Substitutions in a nanobody directed at an enterobacterial NTF2 fold protein

A tyrosine flanked by lysines marked the helical site on the target, an NTF2 fold domain-containing protein from Enterobacteriaceae. The binder was a 120-residue nanobody. All structures and binding outcomes described here were computed, and none was measured.

Target sequence: MDFLVNSREMALELSYVYVKYIYGKEKAEFQKPYSITDDNAYWKIEGKKPETLGGNFTILIAKKDGQVLNVIHTK

Starting nanobody: QVQLQESGGGLVQAGGSLRLSCAASGSILGELITDWDRQAPGKQRELVATISRFGFTAYADSVKGRFTISRDNAKNTVYLQMNSLKPEDTAVYYCNAEKLRDAESSEEYWGQGTQVTVSS

Modelled complex:
């Protein structure tokens, strides 16, 4: 098995690093806890939906190499 | 009781290089996410470079290709190699480390900062 990102813990940490650079440290902290879904070839990570408007992030990370496959921010 | 100490700052001409060090005691940096942040006078603190426990690295767009973060686990030290320095890189650089507890909260540790001044 040649997956680089082969655990939930690695996926969590890598997504947190990406979110800090995309959205900033404050938003990365504000949207905790993250939910993580194992989807065979990638990890799907979602921030906690805020009680107020503003939406949350979703990031897809390839298991093989940790590449960001998609970034979605809802409103 | 984790303690972080930055060193390696100083005055350098534009185009020059510096290597910052972040040495830790009371914890192992290989078990933490380590960031370099910087803050110029009158500006907000900016995330510059990150190295994760698993060796993932990330950089702010403003420093990509010029700065490299690395870790020497034997010395319990994280480095920031800064090349092709510009006056805009002038700031106090802070090392901080974070233990991410699952998807919820984290413990953060900060150093005192080291001044980098880049003259034209």
């Amino acid at each position: 098995m040649d997956f680089l990102v082969n655990s939930r813990e690695m996926a969590l940490e890598l997504s947190y690093v990406y979110v800090k650079y995309i959205y900033g440290k404050e938003k990365a902290e504000f949207q905790k806890p993250y939910s993580i879904t194992d989807d065979n070839a990638y990890w799907k990570i979602e921030g906690k939906k805020p009680e107020t408007l503003g939406g949350n992030f979703t990031i897809l990370i390839a298991k093989k190499d940790g590449q960001v496959l998609n970034v979605i921010h809802t409103k | 009781q984790v303690q972080l100490q930055e060193s390696g700052g100083g005055l350098v001409q534009a185009g020059g290089s510096l290597r910052l060090s972040c040495a830790a005691s009371g914890s192992i940096l290989g078990e933490l996410i380590t960031d370099w942040d910087r803050q110029a006078p009158g500006k907000q603190r900016e995330l510059v470079a990150t190295i994760s426990r698993f060796g993932f690295t990330a950089y702010a767009d403003s420093v990509k290709g010029r700065f490299t973060i690395s870790r020497d686990n034997a010395k319990n030290t994280v480095y920031l190699q800064m090349n092709s320095l510009k006056p805009e890189d002038t700031a106090v650089y802070y090392c901080n480390a974070e233990k991410l507890r699952d998807a919820e909260s984290s413990e953060e540790y900060w150093g005192q900062g080291t001044q980098v001044t880049v003259s034209s």

Residues were numbered sequentially along each chain, not by an antibody scheme. All substitutions were in the binder, and target residues are identified as such. Each round was compared with the working design, the best obtained up to that point.

Round 1. S52A replaced a CDR2 serine hydrogen-bonded to target E13, and E108D shortened a CDR3 glutamate near target E29. Predicted binding went up, and both were carried forward. A52 still lay against E13, without the hydrogen bond, and D108 had no persistent partner. Relief of repulsion from E29 may have helped, although neither substitution was tested alone.

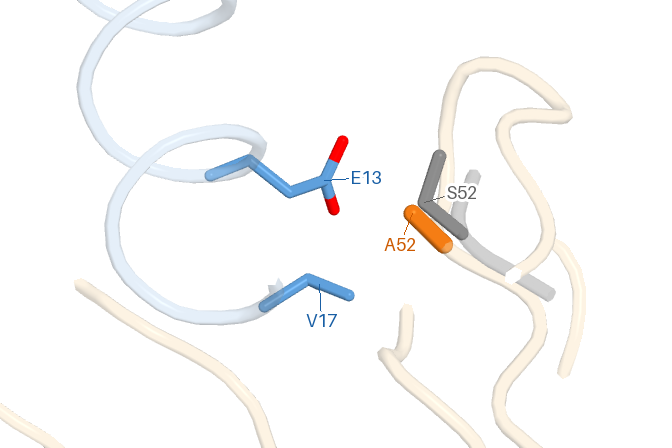
S52A is shown with target E13 and V17, with the old side chain gray, the new one orange and target residues blue. These views use one predicted model apiece and draw its polar contacts as dashes; the text goes by what most predictions agree on, which may be fewer bonds.

Round 2. D35K reversed a CDR1 charge paired with target K20 and K25, while Y59V replaced a CDR2 tyrosine that grazed target Y21. The predicted consequence was a large loss, and the pair was discarded. The variant could not be placed reliably, plausibly because a lysine facing two lysines turned attraction into repulsion.

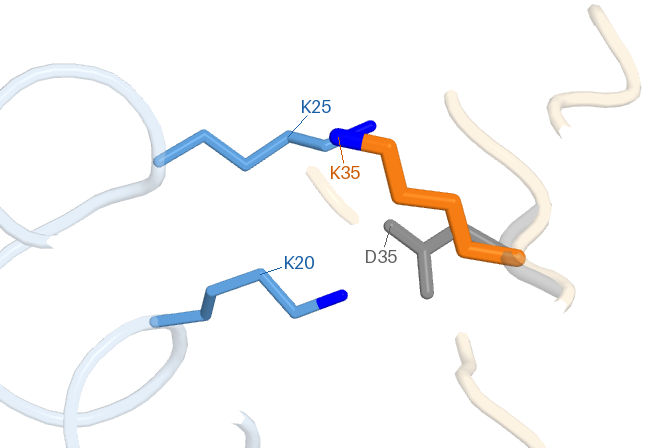
D35K is shown with target K20 and K25, with the variant laid onto the earlier design's pose.

Round 3. F56D removed a CDR2 ring resting on target L14, V17 and Y18, and Y59H altered the marginal contact with target Y21. The target was predicted to be bound far worse than by the working design, which was retained. No dependable binding mode emerged. Burying a carboxylate against this hydrophobic patch would probably be costly.

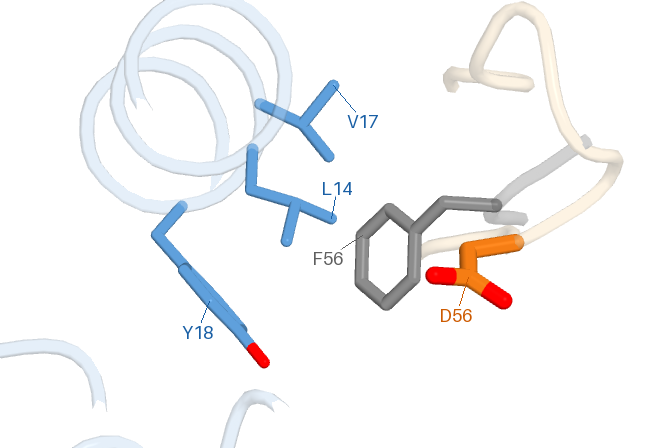
F56D is shown with target L14, V17 and Y18.

Round 4. D35Y replaced the aspartate bridging target K20 and K25, again alongside Y59H at the edge of target Y21. The variant was predicted to be far inferior and was dropped. Its placement was uncertain. Tyrosine could not supply the salt bridges, but Y59H, shared with round 3, may also have been responsible.

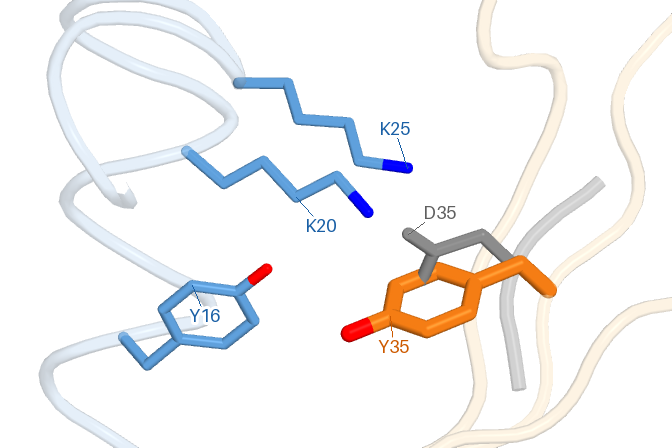
D35Y is shown with target Y16, K20 and K25.

Round 5. A52K lengthened the alanine lying against target E13, and Y59T replaced the tyrosine skirting target Y21. Modelled binding weakened greatly, so neither was kept. The model settled on no trustworthy arrangement. Although its charge complemented E13, lysine may have been too long for a position so close to the helix.

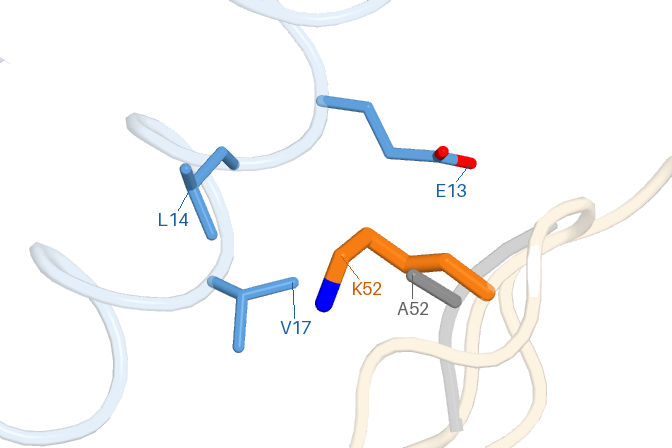
A52K is shown with target E13, L14 and V17, with the variant laid onto the earlier design's pose.

Round 6. F54Y added a hydroxyl to a CDR2 ring contacting target E9, M10 and E13, and E104M replaced a CDR3 glutamate lying on target P33. The prediction was essentially flat, and the working design stood. Y54 hydrogen-bonded to E9 and still touched M10 and E13, though without the backbone bond to E13. M104 stayed on P33, so the contacts appeared broadly equivalent.

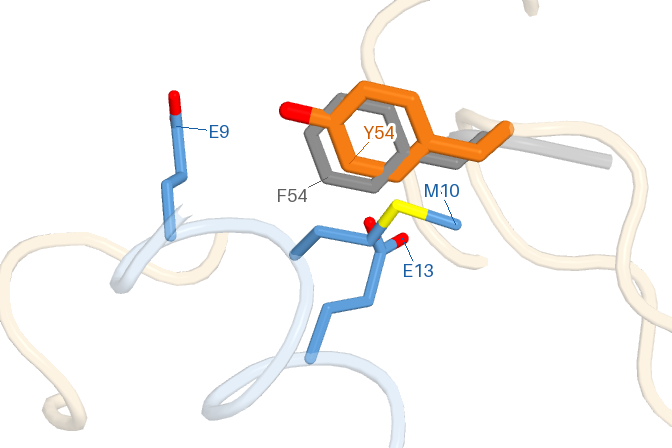
F54Y is shown with target E9, M10 and E13.

Round 7. In CDR3, D102E extended an aspartate that brushed target P33, and S105P replaced a serine with no regular partner. Computed binding rose, and both entered the working design. E102 formed a salt bridge with target R8 and lay on target L12, while P105 grazed target E29 and K32. Extra reach and a stiffer loop were plausible causes. Elsewhere, binder E98 gained a salt bridge to target K20, whereas binder D35, D37 and N96 lost their bonds to target K25.

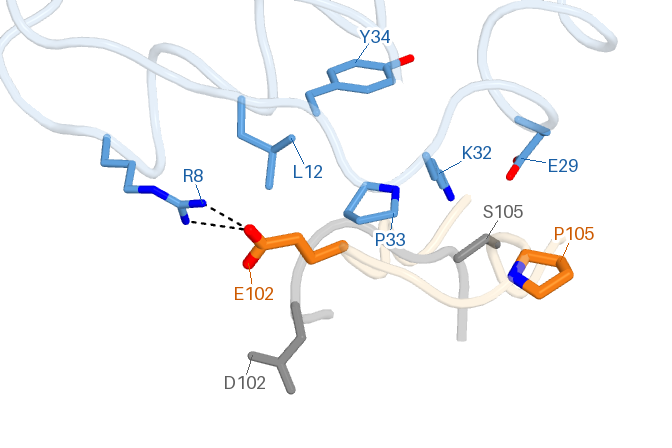
D102E and S105P are shown with target R8, L12, E29, K32, P33 and Y34, with the old binder laid onto the new pose.

Round 8. In CDR3, K99F replaced a lysine with no lasting target contact, and A103V enlarged an alanine at the fringe of target K32 and P33. No appreciable difference was predicted, and neither was adopted. F99 found no partner and V103 remained peripheral, suggesting that the added hydrophobic bulk had little to cover.

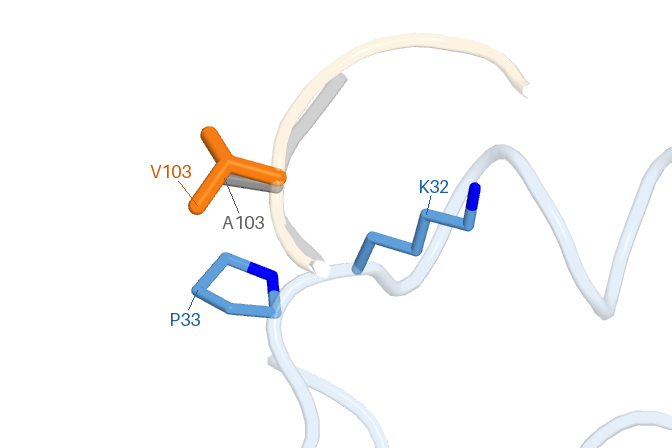
A103V is shown with target K32 and P33.

Round 9. E102G removed the side chain engaging target R8 and L12, and S106M replaced a CDR3 serine hydrogen-bonded to target Y16, E29 and K32. The target was expected to be bound less well, and the pair was rejected. G102 scarcely reached L12, and M106 only leaned on K32. The lost polar bonds probably outweighed the return of those from binder D35, D37 and N96 to target K25.

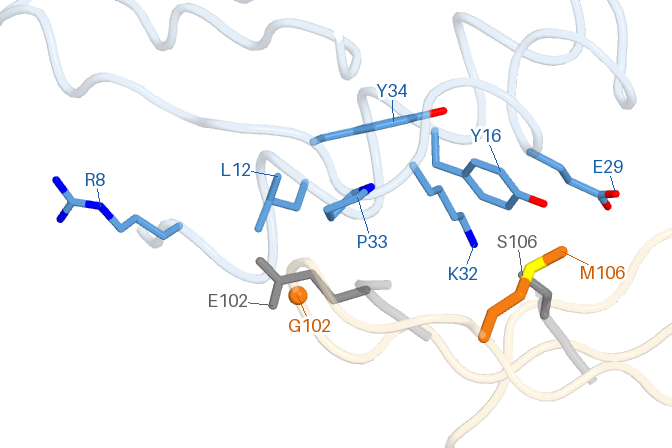
S106M and E102G are shown with target R8, L12, Y16, E29, K32, P33 and Y34.

Round 10. T50D replaced a CDR2 threonine that touched target V17 and hydrogen-bonded to target Y21, while Y59L changed the ring bordering Y21. The resulting binder was computed to be far inferior and was set aside. D50 kept those contacts and added a salt bridge to target K20, and L59 remained marginal. The contacts did not explain the loss, though desolvating a charge beside V17 and Y21 may have contributed.

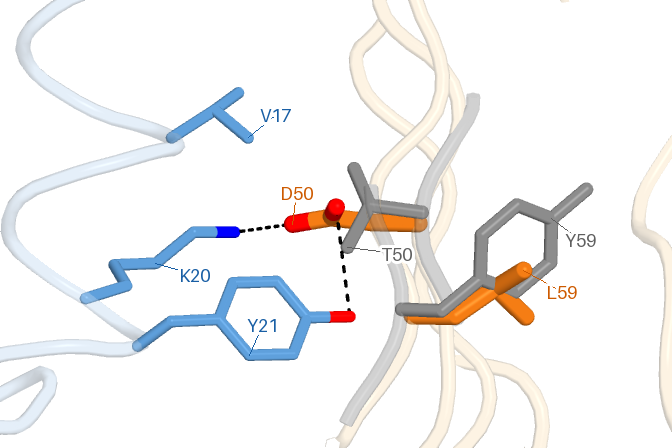
T50D and Y59L are shown with target V17, K20 and Y21.

Round 11. I33M replaced a CDR1 isoleucine seated on target E13, Y16 and V17, and S106M again removed the hydroxyl serving target Y16, E29 and K32. Predicted binding weakened, leaving the working design unchanged. M33 retained all three partners, whereas M106 touched only K32. Together with round 9, this suggested that the serine's hydrogen bonds mattered.

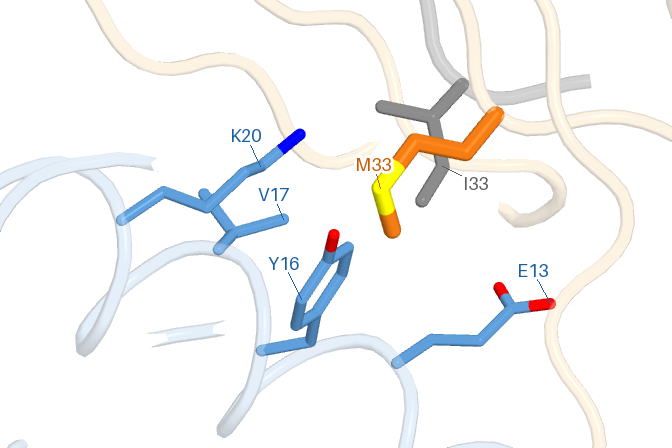
I33M is shown with target E13, Y16, V17 and K20.

Round 12. F54V shrank the ring spanning target E9, M10 and E13, and Y59L replaced the tyrosine beside target Y21. Modelled binding was down, and neither was retained. V54 reached only M10, probably covering too little of the helix, while L59 still just grazed Y21. The milder loss than in round 10, which shared Y59L, suggested that T50D had been harmful there.

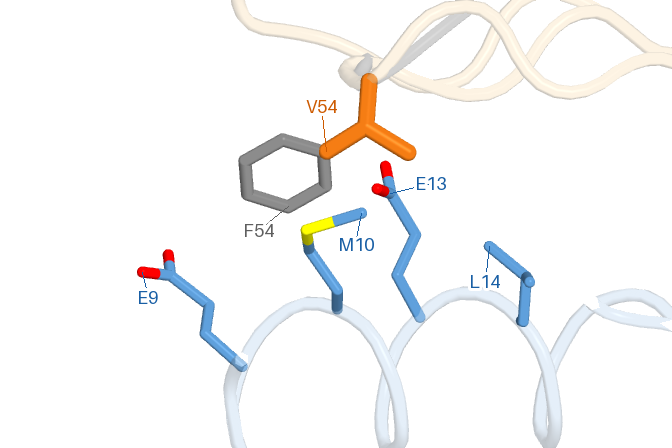
F54V is shown with target E9, M10, E13 and L14.

Round 13. T50M replaced the threonine against target V17 and Y21, and S106K replaced the serine bonded to target Y16, E29 and K32. Predicted binding fell sharply, and both were discarded. No credible complex was obtained. Each substitution put a long side chain in place of a compact hydroxyl-bearing one, so either might have disrupted the fit.

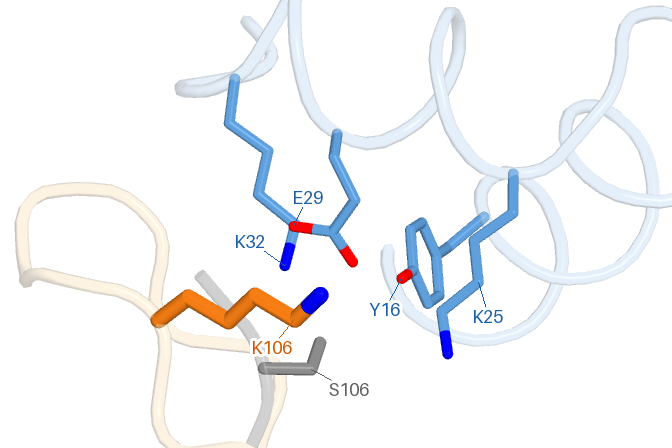
S106K is shown with target Y16, K25, E29 and K32.

Round 14. F54Y revisited the ring on target E9, M10 and E13, while A58I enlarged a CDR2 alanine that touched target Y21 and bonded to it through the backbone. The computed effect was negligible, and the pair was not taken forward. Y54 again hydrogen-bonded to E9, and I58 additionally reached target V17 and Y18. The extra contacts brought no evident benefit.

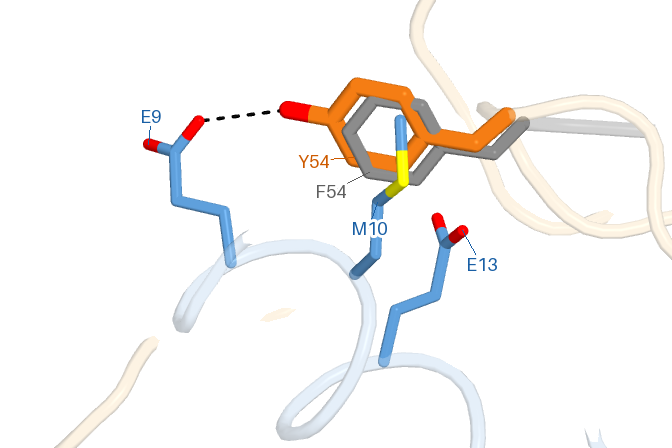
F54Y is shown with target E9, M10 and E13.

Round 15. D35S removed the salt bridge to target K20, and T50Y enlarged the threonine engaging target V17 and Y21. The target was predicted to be bound much more poorly, and the variant was abandoned. S35 only brushed Y21, while Y50 lay on target L14 and V17. Binder positions 49 and 50 both lost their hydrogen bonds to Y21, suggesting that the bulky ring had displaced this segment.

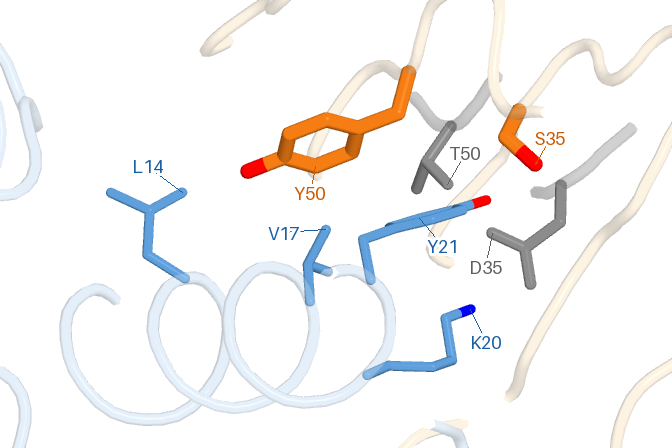
T50Y and D35S are shown with target L14, V17, K20 and Y21.

Round 16. A52T replaced the alanine against target E13, and A58I again enlarged the alanine on target Y21. The variant was predicted to be superior and became the working design. T52 restored a hydrogen bond to E13, and I58 spread over target L14, V17, Y18 and Y21. Because A58I had brought no gain alongside F54Y, the benefit probably came from T52 or from the combination.

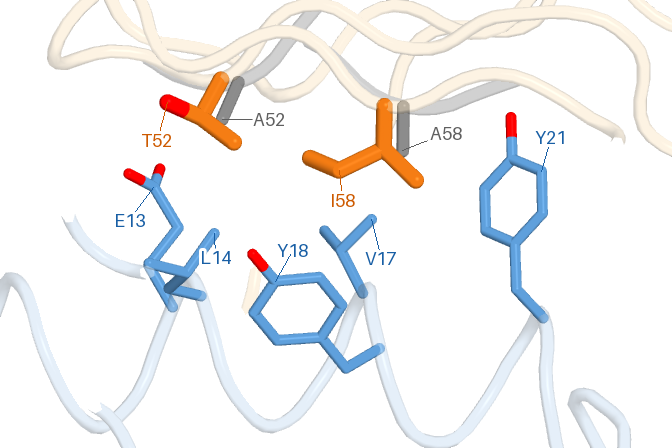
A58I and A52T are shown with target E13, L14, V17, Y18 and Y21.

Round 17. R53E reversed a CDR2 charge that paired with target E9 and lay along target E13. R101Y replaced a CDR3 arginine whose backbone bonded to target K32. Modelled binding stayed about the same, and neither was adopted. Both backbone hydrogen bonds, to E13 and K32, persisted, although E53 lost the salt bridge and sat near the like charge of E13. Solvent exposure may have softened that penalty.

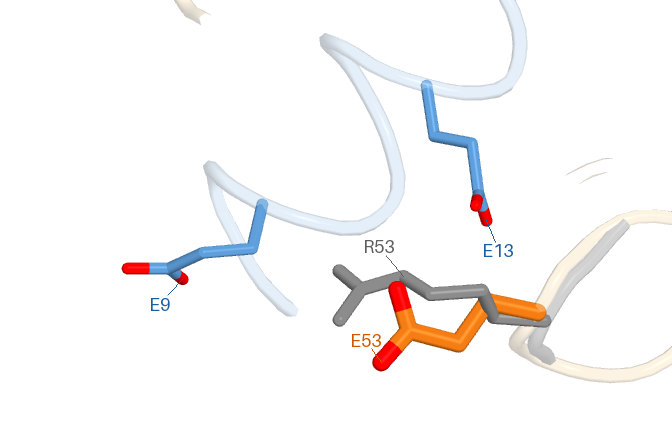
R53E is shown with target E9 and E13.

Round 18. I33E charged the isoleucine on target E13, Y16 and V17. E98D shortened a CDR3 glutamate that hydrogen-bonded to target Y16 and paired with target K20 and K25. Predicted binding was down, and both were rejected. E33 kept V17 and gained a salt bridge to K20, and D98 kept both lysines, but neither touched Y16. Uncovering that ring probably contributed, as may the loss of binder T52's bond to E13 and binder E102's to target R8.

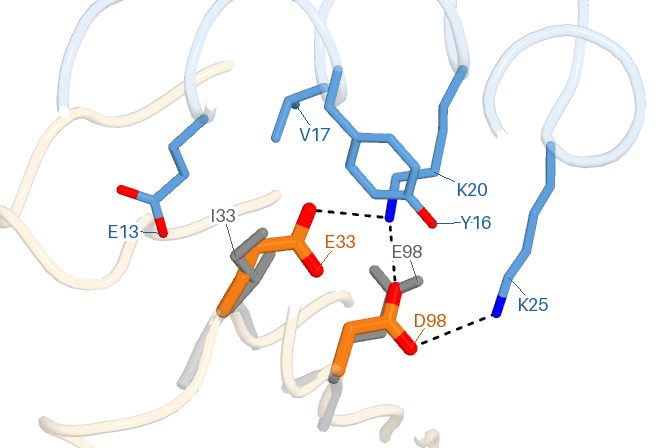
E98D and I33E are shown with target E13, Y16, V17, K20 and K25.

The best design was that of round 16, which differed from the start by S52T, A58I, D102E, S105P and E108D. It was predicted to bind far better than the starting nanobody, with a confidently modelled interface.

Final sequence: QVQLQESGGGLVQAGGSLRLSCAASGSILGELITDWDRQAPGKQRELVATITRFGFTIYADSVKGRFTISRDNAKNTVYLQMNSLKPEDTAVYYCNAEKLREAEPSEDYWGQGTQVTVSS

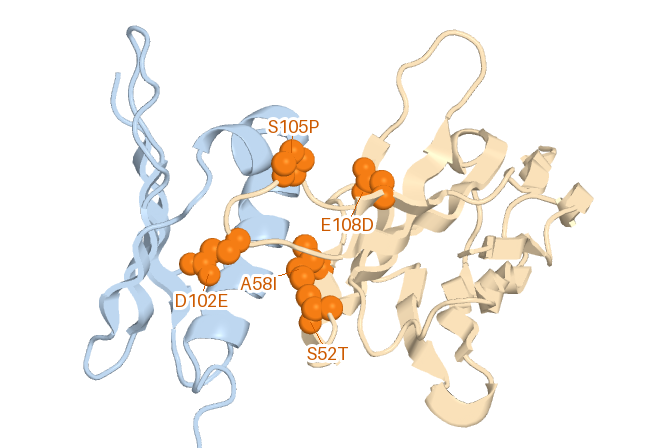
The whole final complex is shown with the target pale blue, the binder pale orange and side chains differing from the start as orange spheres.

Because substitutions came in pairs, preferences at single positions remained inferences. The predictions favored a compact binder T50 against target V17 and Y21, with hydrophobic F56 and I58 covering the adjoining patch around target L14. They also favored a small residue at binder position 52, best represented by threonine bonding to target E13, and an aromatic ring at 54 over target M10. Binder I33 and E98 covered target Y16, while S106 hydrogen-bonded to it and to target E29 and K32. Acidic binder residues met the basic rim, with D35, E98 and D108 at target K20 and K25, and E102 at target R8.

The predictions disfavored variants with charge at binder position 33, 50 or 56, bulk at 50 or 52, or loss of D35 or S106. Every variant lacking binder Y59 also fared worse, so that residue appeared safest retained despite its slight contact. Binder positions 53, 99, 101, 103 and 104 seemed tolerant of the substitutions tried. Overall, the models favored close hydrophobic packing on the helix bordered by well-placed polar bonds, and an added salt bridge did not by itself ensure a gain.